How does a binder grip a surface of β-strands where acidic, basic and hydrophobic side chains sit close together? It must pair charges, cover nonpolar patches and find hydrogen-bond partners for the backbone groups it buries. That is the problem posed by this site on an HTH LytTR-type domain-containing protein from Streptococcus uberis.

Target sequence: MARLGTSIHQDAISIKNSLSVFQIPFKNILFFETSDIVHKIKLHTITEKIEFYSSLKQIEKVDKRLFRCHKSFIINPQNVKQIDKTNNLVIFDNGENCFISKLKIKDLTKKFDDFRKK

Starting binder, a nanobody (VHH): EVQLVESGGGLVQPGRSLTLSCAASGFTFSTATMGWYRQAPGKQRELVAAINKYGTYYADSVKGRFTISRDNAKNSIYLQMNSLRPEDTALYYCAARKHYGGGDYWGQGTQVTVSS

The two are predicted to dock like this:
């Protein structure tokens, strides 16, 4: 059974399943989404897609930098390239995307502006 | 039903070129992110290149050698692979992610083998 973990010393998260352990640097995380398979989550990194057993509620607790942008999606705001407000999409550097709810667009835009200031 | 059909794989010598094609159907092509992934034996499947209406992306290992393009009228994407190396040997998959409705879709793959 796969489990989500967090590495304290390497700014990475550990994702475990019955066959593999993955160490994913936080900077490589794009977003998490619900899978078609009940109780599974799909993690999208810059280059990989990894499925494991978890829930978005559990993932929200992993790191405060993660942002729940939609009932089905949790993103890493540091990797957002663009917010398409017309189509309610978050676009990442590698061209992947996910939905963002209208209410969350305001919250994310504020974080995005704050990120650019620093 | 979403369908993705790859073609153009084969055996080529190092330094040569190859063009992969992917024909897509069953979704609105212009509102999707299309891409090429590859999987070598014993390795995880990895993104090589992607294209959507916002731009293109290339993995560092292929920048300057590979070019992704698309033809909306033919619902197709292409991967021009120049200066091929043995480490480019892999099964290459066409992939799609619809901007609306989510989900990832995969083709069956086309084999590229770079060997003398």

Every structure and binding outcome here is computed, and none is measured. Numbering is sequential along each chain and follows no antibody scheme. Edits are always to the binder, whose recognition loops are CDR1, CDR2 and CDR3. Each mutant is built on the best design so far and compared with it, and its edits carry forward only if it ranks higher.

## Mutant 1

Problem: Could p.Tyr57His + p.Asp104Trp boost binding?

Solution: No, the pair is predicted to reduce it. In CDR2, Tyr57 rests against target Ile46 and Asn94. In CDR3, Asp104 forms salt bridges with target Lys42 and Lys49, although it also lies near the target's acidic Glu33 and Glu96. Tryptophan removes attraction and repulsion alike, while histidine offers a smaller ring. The mutant cannot be placed reliably, and neither edit can be singled out.

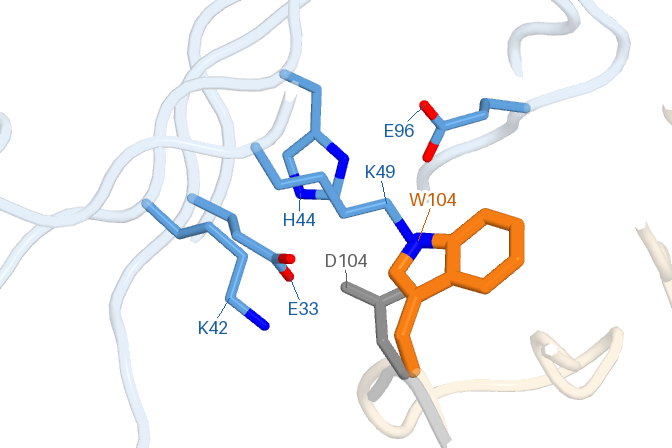
The p.Asp104Trp edit is overlaid on the earlier pose, with the old side chain gray, the new one orange, and target residues including Lys42 and Lys49 blue. Each close-up shows one of several predicted models, with close polar atoms joined by dashes; a bond that most other predictions lack is treated as absent in the text.

## Mutant 2

Problem: Would p.Tyr100Val + p.Gly101Ile mature affinity?

Solution: No, predicted affinity erodes. In CDR3, Tyr100 hydrogen-bonds to target Asn87 and leans on target Phe99, which binder Gly101 just grazes. No convincing complex emerges after the edits. Two adjacent β-branched residues may restrict the loop, and valine lacks tyrosine's hydroxyl.

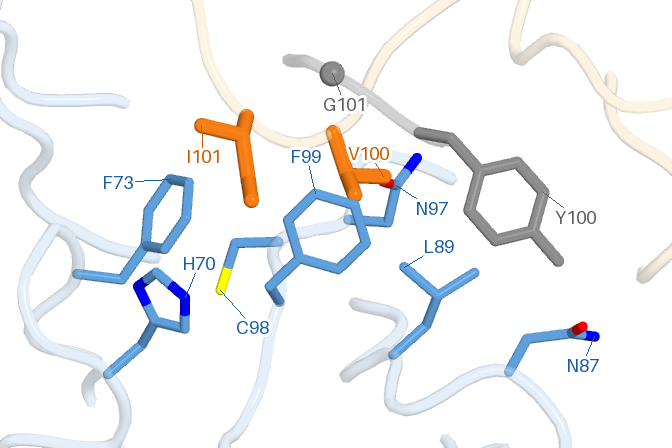
The edits p.Tyr100Val + p.Gly101Ile are overlaid on the earlier pose near target Asn87 and Phe99.

## Mutant 3

Problem: How would you tag p.Gly101Ile alone: better, worse or tie?

Solution: Worse, by prediction. Even with Tyr100 intact, the binder's placement becomes uncertain. Glycine's faint contact with target Phe99 hardly explains this, so its flexibility or small size may be what matters.

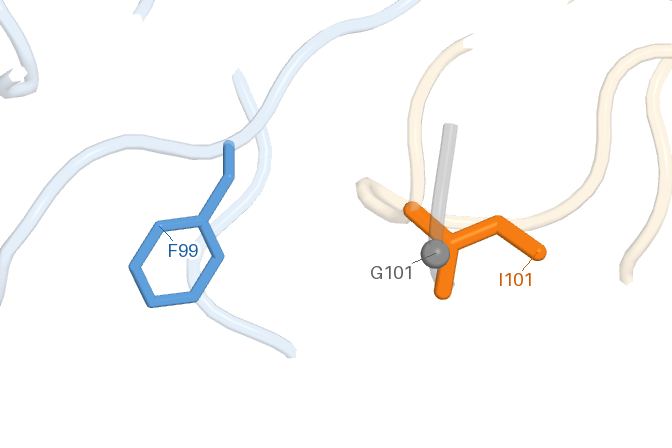
The p.Gly101Ile edit appears beside target Phe99.

## Mutant 4

Problem: Does p.His99Ser raise, lower or preserve binding?

Solution: It lowers modelled binding. His99 in CDR3 lies against target Leu89 and Asn97. Serine is probably too short to cover the same surface, though the resulting complex is too uncertain to show its contacts.

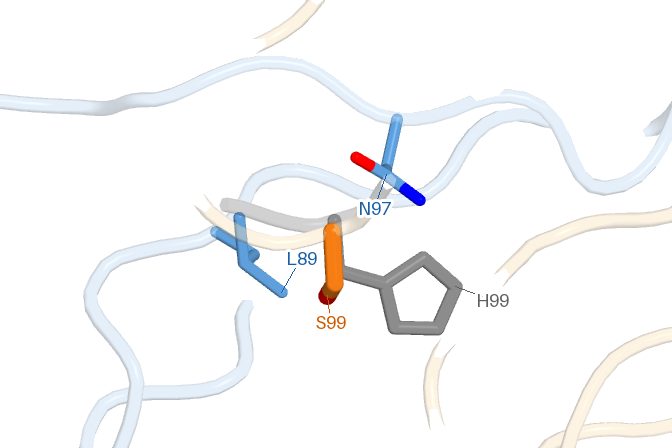
The p.His99Ser edit appears with target Leu89 and Asn97.

## Mutant 5

Problem: Does p.Asn52Glu + p.Tyr57Val give the target a stronger partner?

Solution: No, a weaker one is predicted. Asn52 in CDR2 hydrogen-bonds to the backbone of target Gly95. Glutamate adds length and charge and cannot donate a hydrogen bond, while valine has less reach toward target Ile46 and Asn94. Either could explain why no dependable binding geometry emerges.

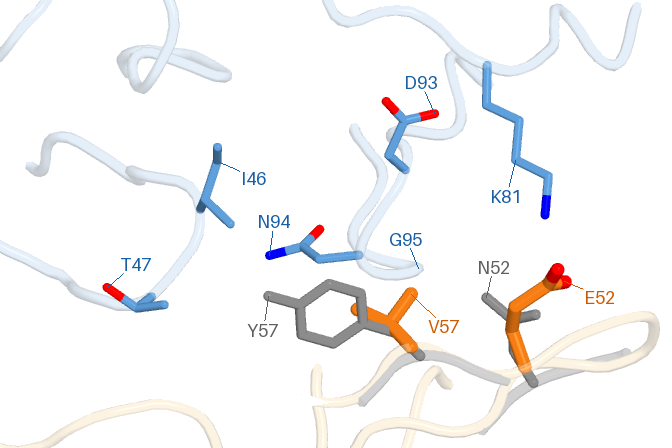
The edits p.Asn52Glu + p.Tyr57Val are overlaid on the earlier pose near target Ile46, Asn94 and Gly95.

## Mutant 6

Problem: Is p.Arg97Lys + p.Asp104Ser neutral for binding?

Solution: No, it is predicted to be detrimental. Arg97 in CDR3 engages the target by covering Phe31, forming a salt bridge with Glu33 and hydrogen-bonding to the Asn97 backbone. Lysine keeps the charge without the flat guanidinium group, and serine cannot replace Asp104's salt bridges. Both losses may count, but the new contacts are unresolved.

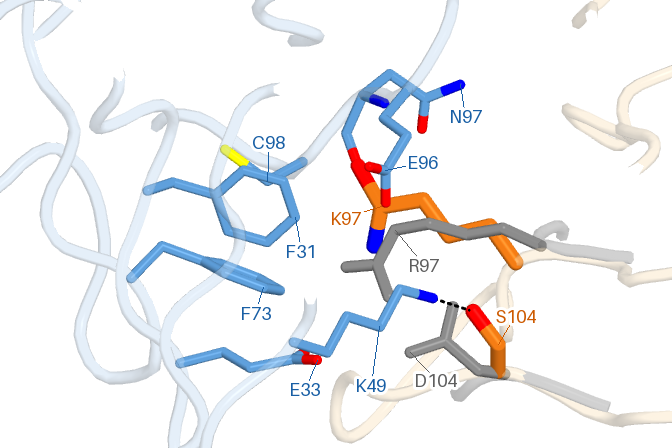
The edits p.Arg97Lys + p.Asp104Ser appear with target Phe31, Glu33 and Lys49.

## Mutant 7

Problem: Could p.Tyr54His + p.Tyr57Phe strengthen binding?

Solution: No, binding is expected to fall. Tyr54 in CDR2 sits against target Gln82, Asp84 and Ile91 and hydrogen-bonds to that aspartate. Both replacements are aromatic, yet the mutant finds no clear seat, suggesting that tyrosine's reach or hydroxyl matters at one position or both.

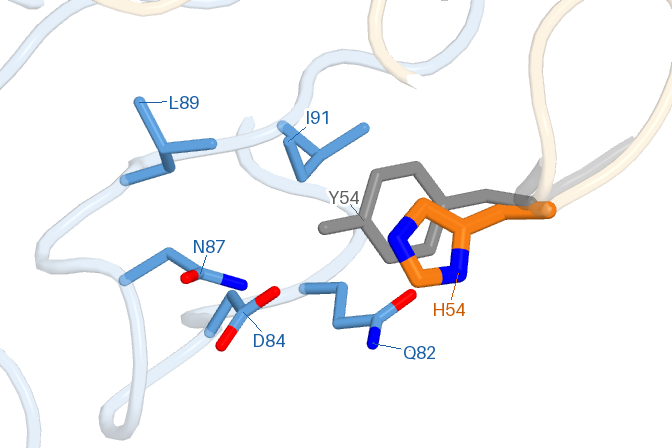
The p.Tyr54His edit is overlaid on the earlier pose near target Gln82, Asp84 and Ile91.

## Mutant 8

Problem: Would p.Arg97Lys + p.His99Asn count as affinity maturation?

Solution: No, computed affinity declines. CDR3 gives up both the guanidinium facing target Glu33 and the ring facing target Leu89 and Asn97. Keeping charge and polarity seems insufficient, although without a trustworthy structure the cause stays open.

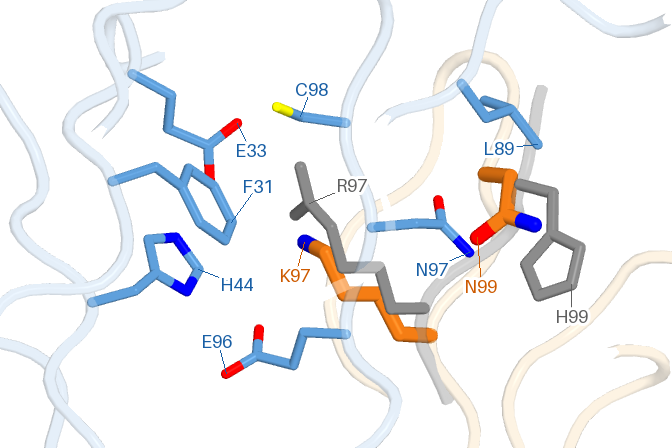
The edits p.Arg97Lys + p.His99Asn appear with target Glu33, Leu89 and Asn97.

## Mutant 9

Problem: Is p.His99Ser + p.Tyr100Gly better, worse or a tie?

Solution: Better, by prediction, and both edits carry forward. The tyrosine's contacts disappear, Ser99 only brushes the target, and Thr33 in CDR1 stops packing against target Gly95. In exchange, the Gly100 backbone hydrogen-bonds to target Asn97 and to the backbone of target Phe99. Glycine plausibly lets CDR3 draw close to this strand. Since p.His99Ser alone ranks worse, glycine makes the difference alongside serine; whether it would help alongside histidine is untested.

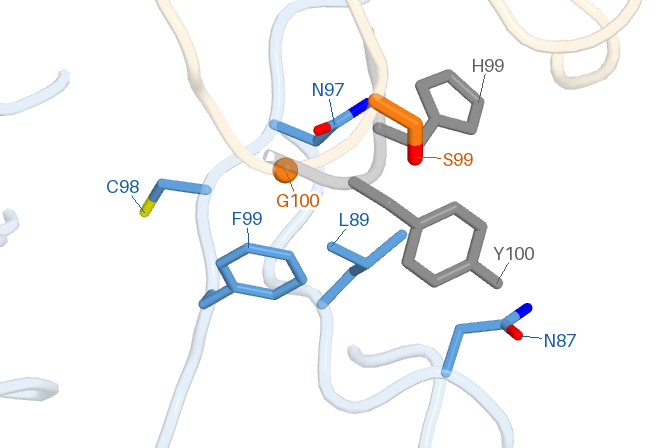
The edits p.His99Ser + p.Tyr100Gly appear with target Asn87, Asn97 and Phe99.

## Mutant 10

Problem: Does p.Arg97Lys by itself raise, lower or preserve binding?

Solution: It sharply lowers predicted binding. In the best design so far, Arg97 covers target Phe31 and forms salt bridges with target Glu33 and Glu96. Lysine yields no reliable complex, which suggests that arginine's shape and spread of hydrogen-bond donors matter beyond its charge.

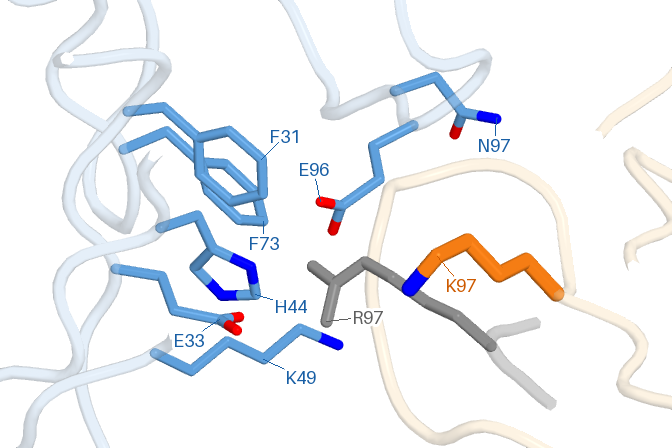
The p.Arg97Lys edit appears with target Phe31, Glu33 and Glu96.

## Mutant 11

Problem: Does p.Ser99Asp + p.Gly100Tyr make a stronger partner?

Solution: No, a far weaker one is predicted. Restoring tyrosine may disrupt CDR3's backbone bonds to target Asn97 and Phe99, while aspartate brings charge near the target's nonpolar Leu89. Both ideas are inferences, as the mutant's position is uncertain.

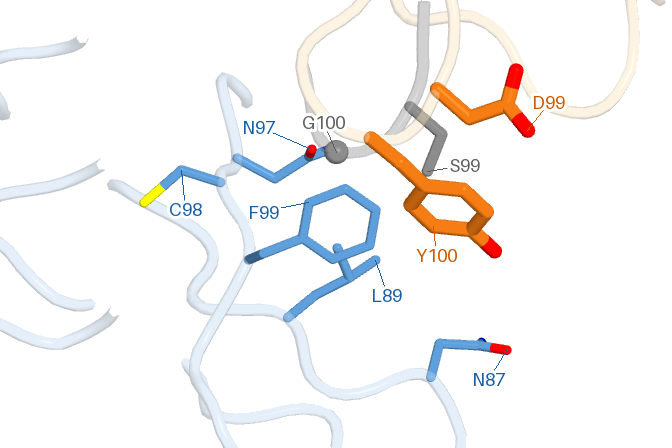
The edits p.Ser99Asp + p.Gly100Tyr appear with target Leu89, Asn97 and Phe99.

## Mutant 12

Problem: Is p.Gly101Asn a neutral change?

Solution: No, it is predicted to be highly detrimental. Gly101 only skims target Phe73 and Asn97, yet asparagine leaves no credible arrangement. With polar and nonpolar replacements both disfavored, CDR3 probably needs glycine's compactness or backbone freedom here.

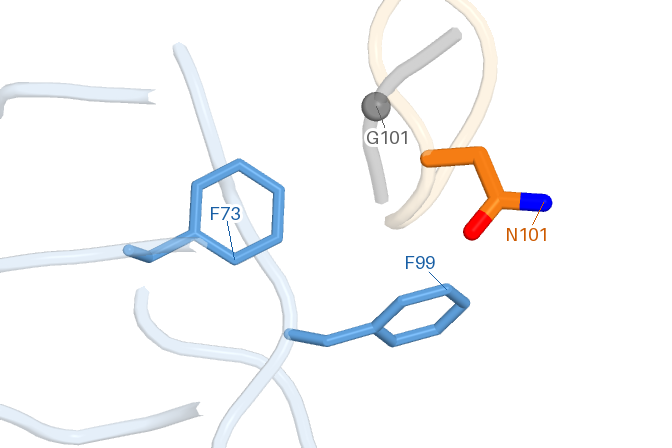
The p.Gly101Asn edit appears with target Phe73 and Phe99.

## Mutant 13

Problem: Could p.Tyr54Leu + p.Tyr57Lys boost affinity?

Solution: No, modelled affinity drops steeply. Leucine cannot reproduce Tyr54's hydrogen bond to target Asp84, and lysine replaces the ring against target Ile46 with a flexible, charged chain. Either CDR2 edit could account for the poorly defined complex.

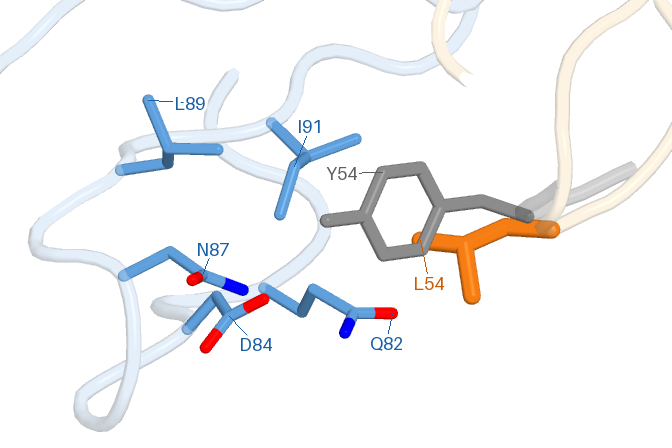
The p.Tyr54Leu edit is overlaid on the earlier pose near target Asp84 and Ile91.

## Mutant 14

Problem: Would p.Tyr54His alone mature affinity?

Solution: No, it severely erodes predicted affinity. Tyr54 bonds to target Asp84 while resting on target Ile91, and the shorter histidine may be unable to do both. Its own contacts cannot be assigned, but this time the loss belongs to one position.

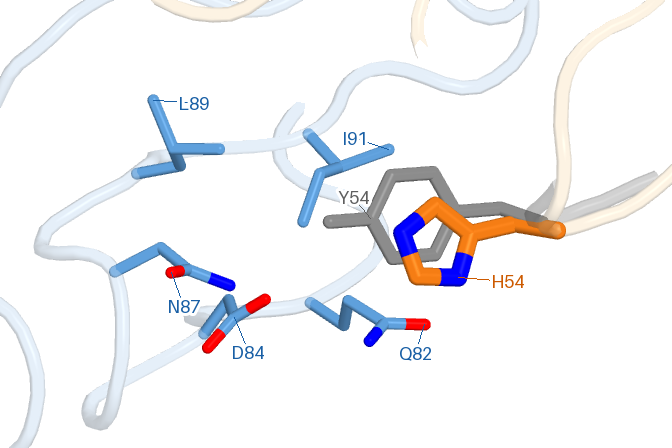
The p.Tyr54His edit is overlaid on the earlier pose beside target Asp84 and Ile91.

## Mutant 15

Problem: Which tag fits p.Ser99Arg + p.Gly100Tyr: better, worse or tie?

Solution: Worse, by a wide predicted margin. Bulky residues replace the small pair beside target Asn97 and Phe99, and no secure fit emerges. Opposite charges at binder position 99 now fare similarly alongside Tyr100, which casts suspicion on the loss of Gly100 without isolating it.

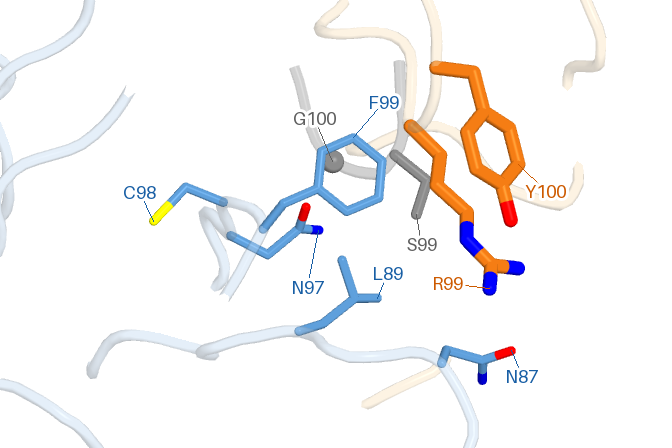
The edits p.Ser99Arg + p.Gly100Tyr appear with target Leu89, Asn97 and Phe99.

## Mutant 16

Problem: Does p.Tyr57Arg raise, lower or preserve binding?

Solution: It greatly lowers computed binding. Tyr57 lays a broad ring against target Ile46 and Asn94, whereas the arginine mutant has no well-defined placement. A charged, flexible side chain probably suits this partly nonpolar patch poorly.

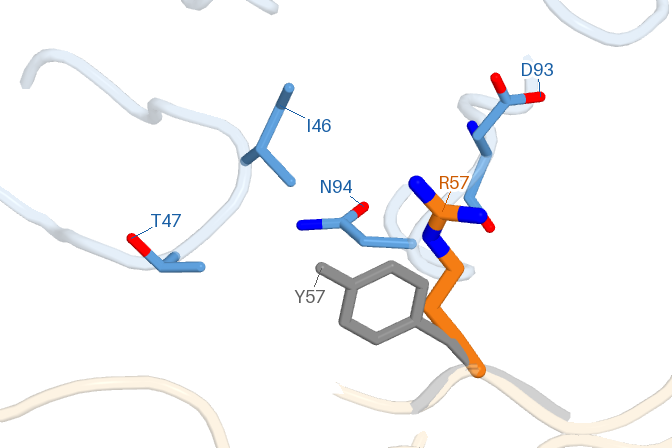
The p.Tyr57Arg edit is overlaid on the earlier pose near target Ile46 and Asn94.

## Mutant 17

Problem: Does p.Lys53Asn give the target a stronger partner than the best design so far?

Solution: Yes, a stronger one is predicted, and the edit is kept. Lys53 in CDR2 just reaches target Asn87, and asparagine makes no consistent target contact. The contacts do not explain the gain; altered charge or loop shape might.

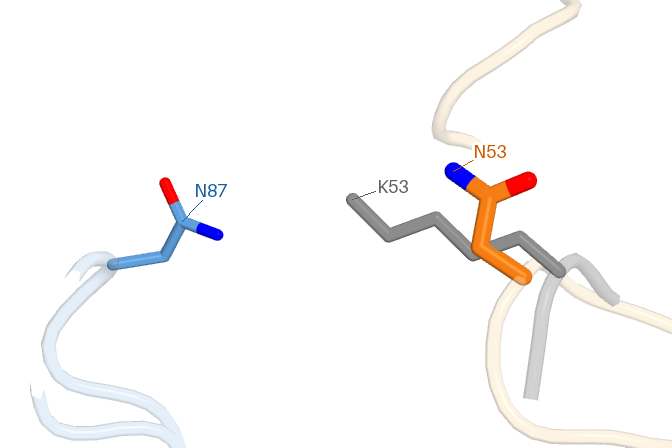
The p.Lys53Asn edit appears with target Asn87.

## Mutant 18

Problem: Is p.Asn52Ser neutral for binding?

Solution: No, it is predicted to be beneficial, and it is kept. Serine gives up asparagine's hydrogen bond to target Gly95 and retains only a glancing contact. Meanwhile, binder Arg97 gains packing against target Glu96 and regains its bond to the target's Asn97 backbone. A smaller residue in CDR2 may let the whole binder settle more favorably.

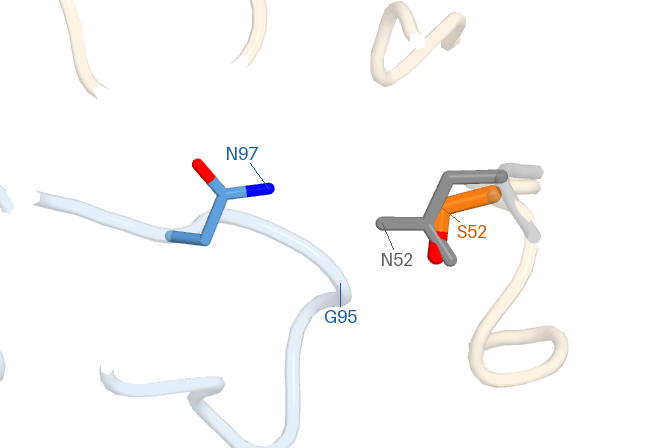
The p.Asn52Ser edit appears with target Gly95 and Asn97.

## What the target asks of a binder

The best design overall carries p.Asn52Ser + p.Lys53Asn + p.His99Ser + p.Tyr100Gly. It ranks far above the start, and its interface is predicted with confidence.

Final sequence: EVQLVESGGGLVQPGRSLTLSCAASGFTFSTATMGWYRQAPGKQRELVAAISNYGTYYADSVKGRFTISRDNAKNSIYLQMNSLRPEDTALYYCAARKSGGGGDYWGQGTQVTVSS

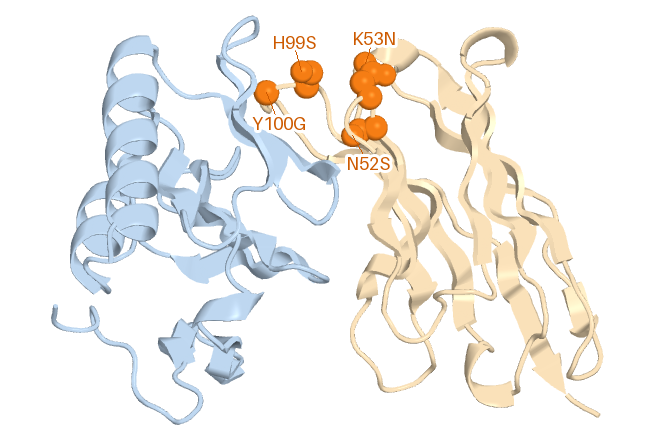
The final complex shows the target in pale blue and the binder in pale orange, with side chains that differ from the start as orange spheres.

In CDR3, the predictions favor arginine at 97 against target Phe31, Glu33 and Glu96. They also favor a compact Ser99, Gly100, Gly101 stretch, with the Gly100 backbone bonding to target Asn97 and Phe99; serine is supported only together with that glycine. Binder Asp104 pairs with target Lys42 and Lys49, though it is never edited alone.

In CDR2, they favor tyrosine at 54 for target Asp84 and Ile91, tyrosine at 57 for target Ile46 and Asn94, a small serine at 52, and neutral asparagine over lysine at 53. Binder Thr33 and framework Leu47, both unedited, add hydrogen bonds to the backbones of target Gly95 and Thr47, respectively.

The predictions argue against adding side chains at the glycines in positions 100 and 101, putting a positive charge at 57, or trusting look-alike swaps such as lysine for Arg97 and histidine for Tyr54.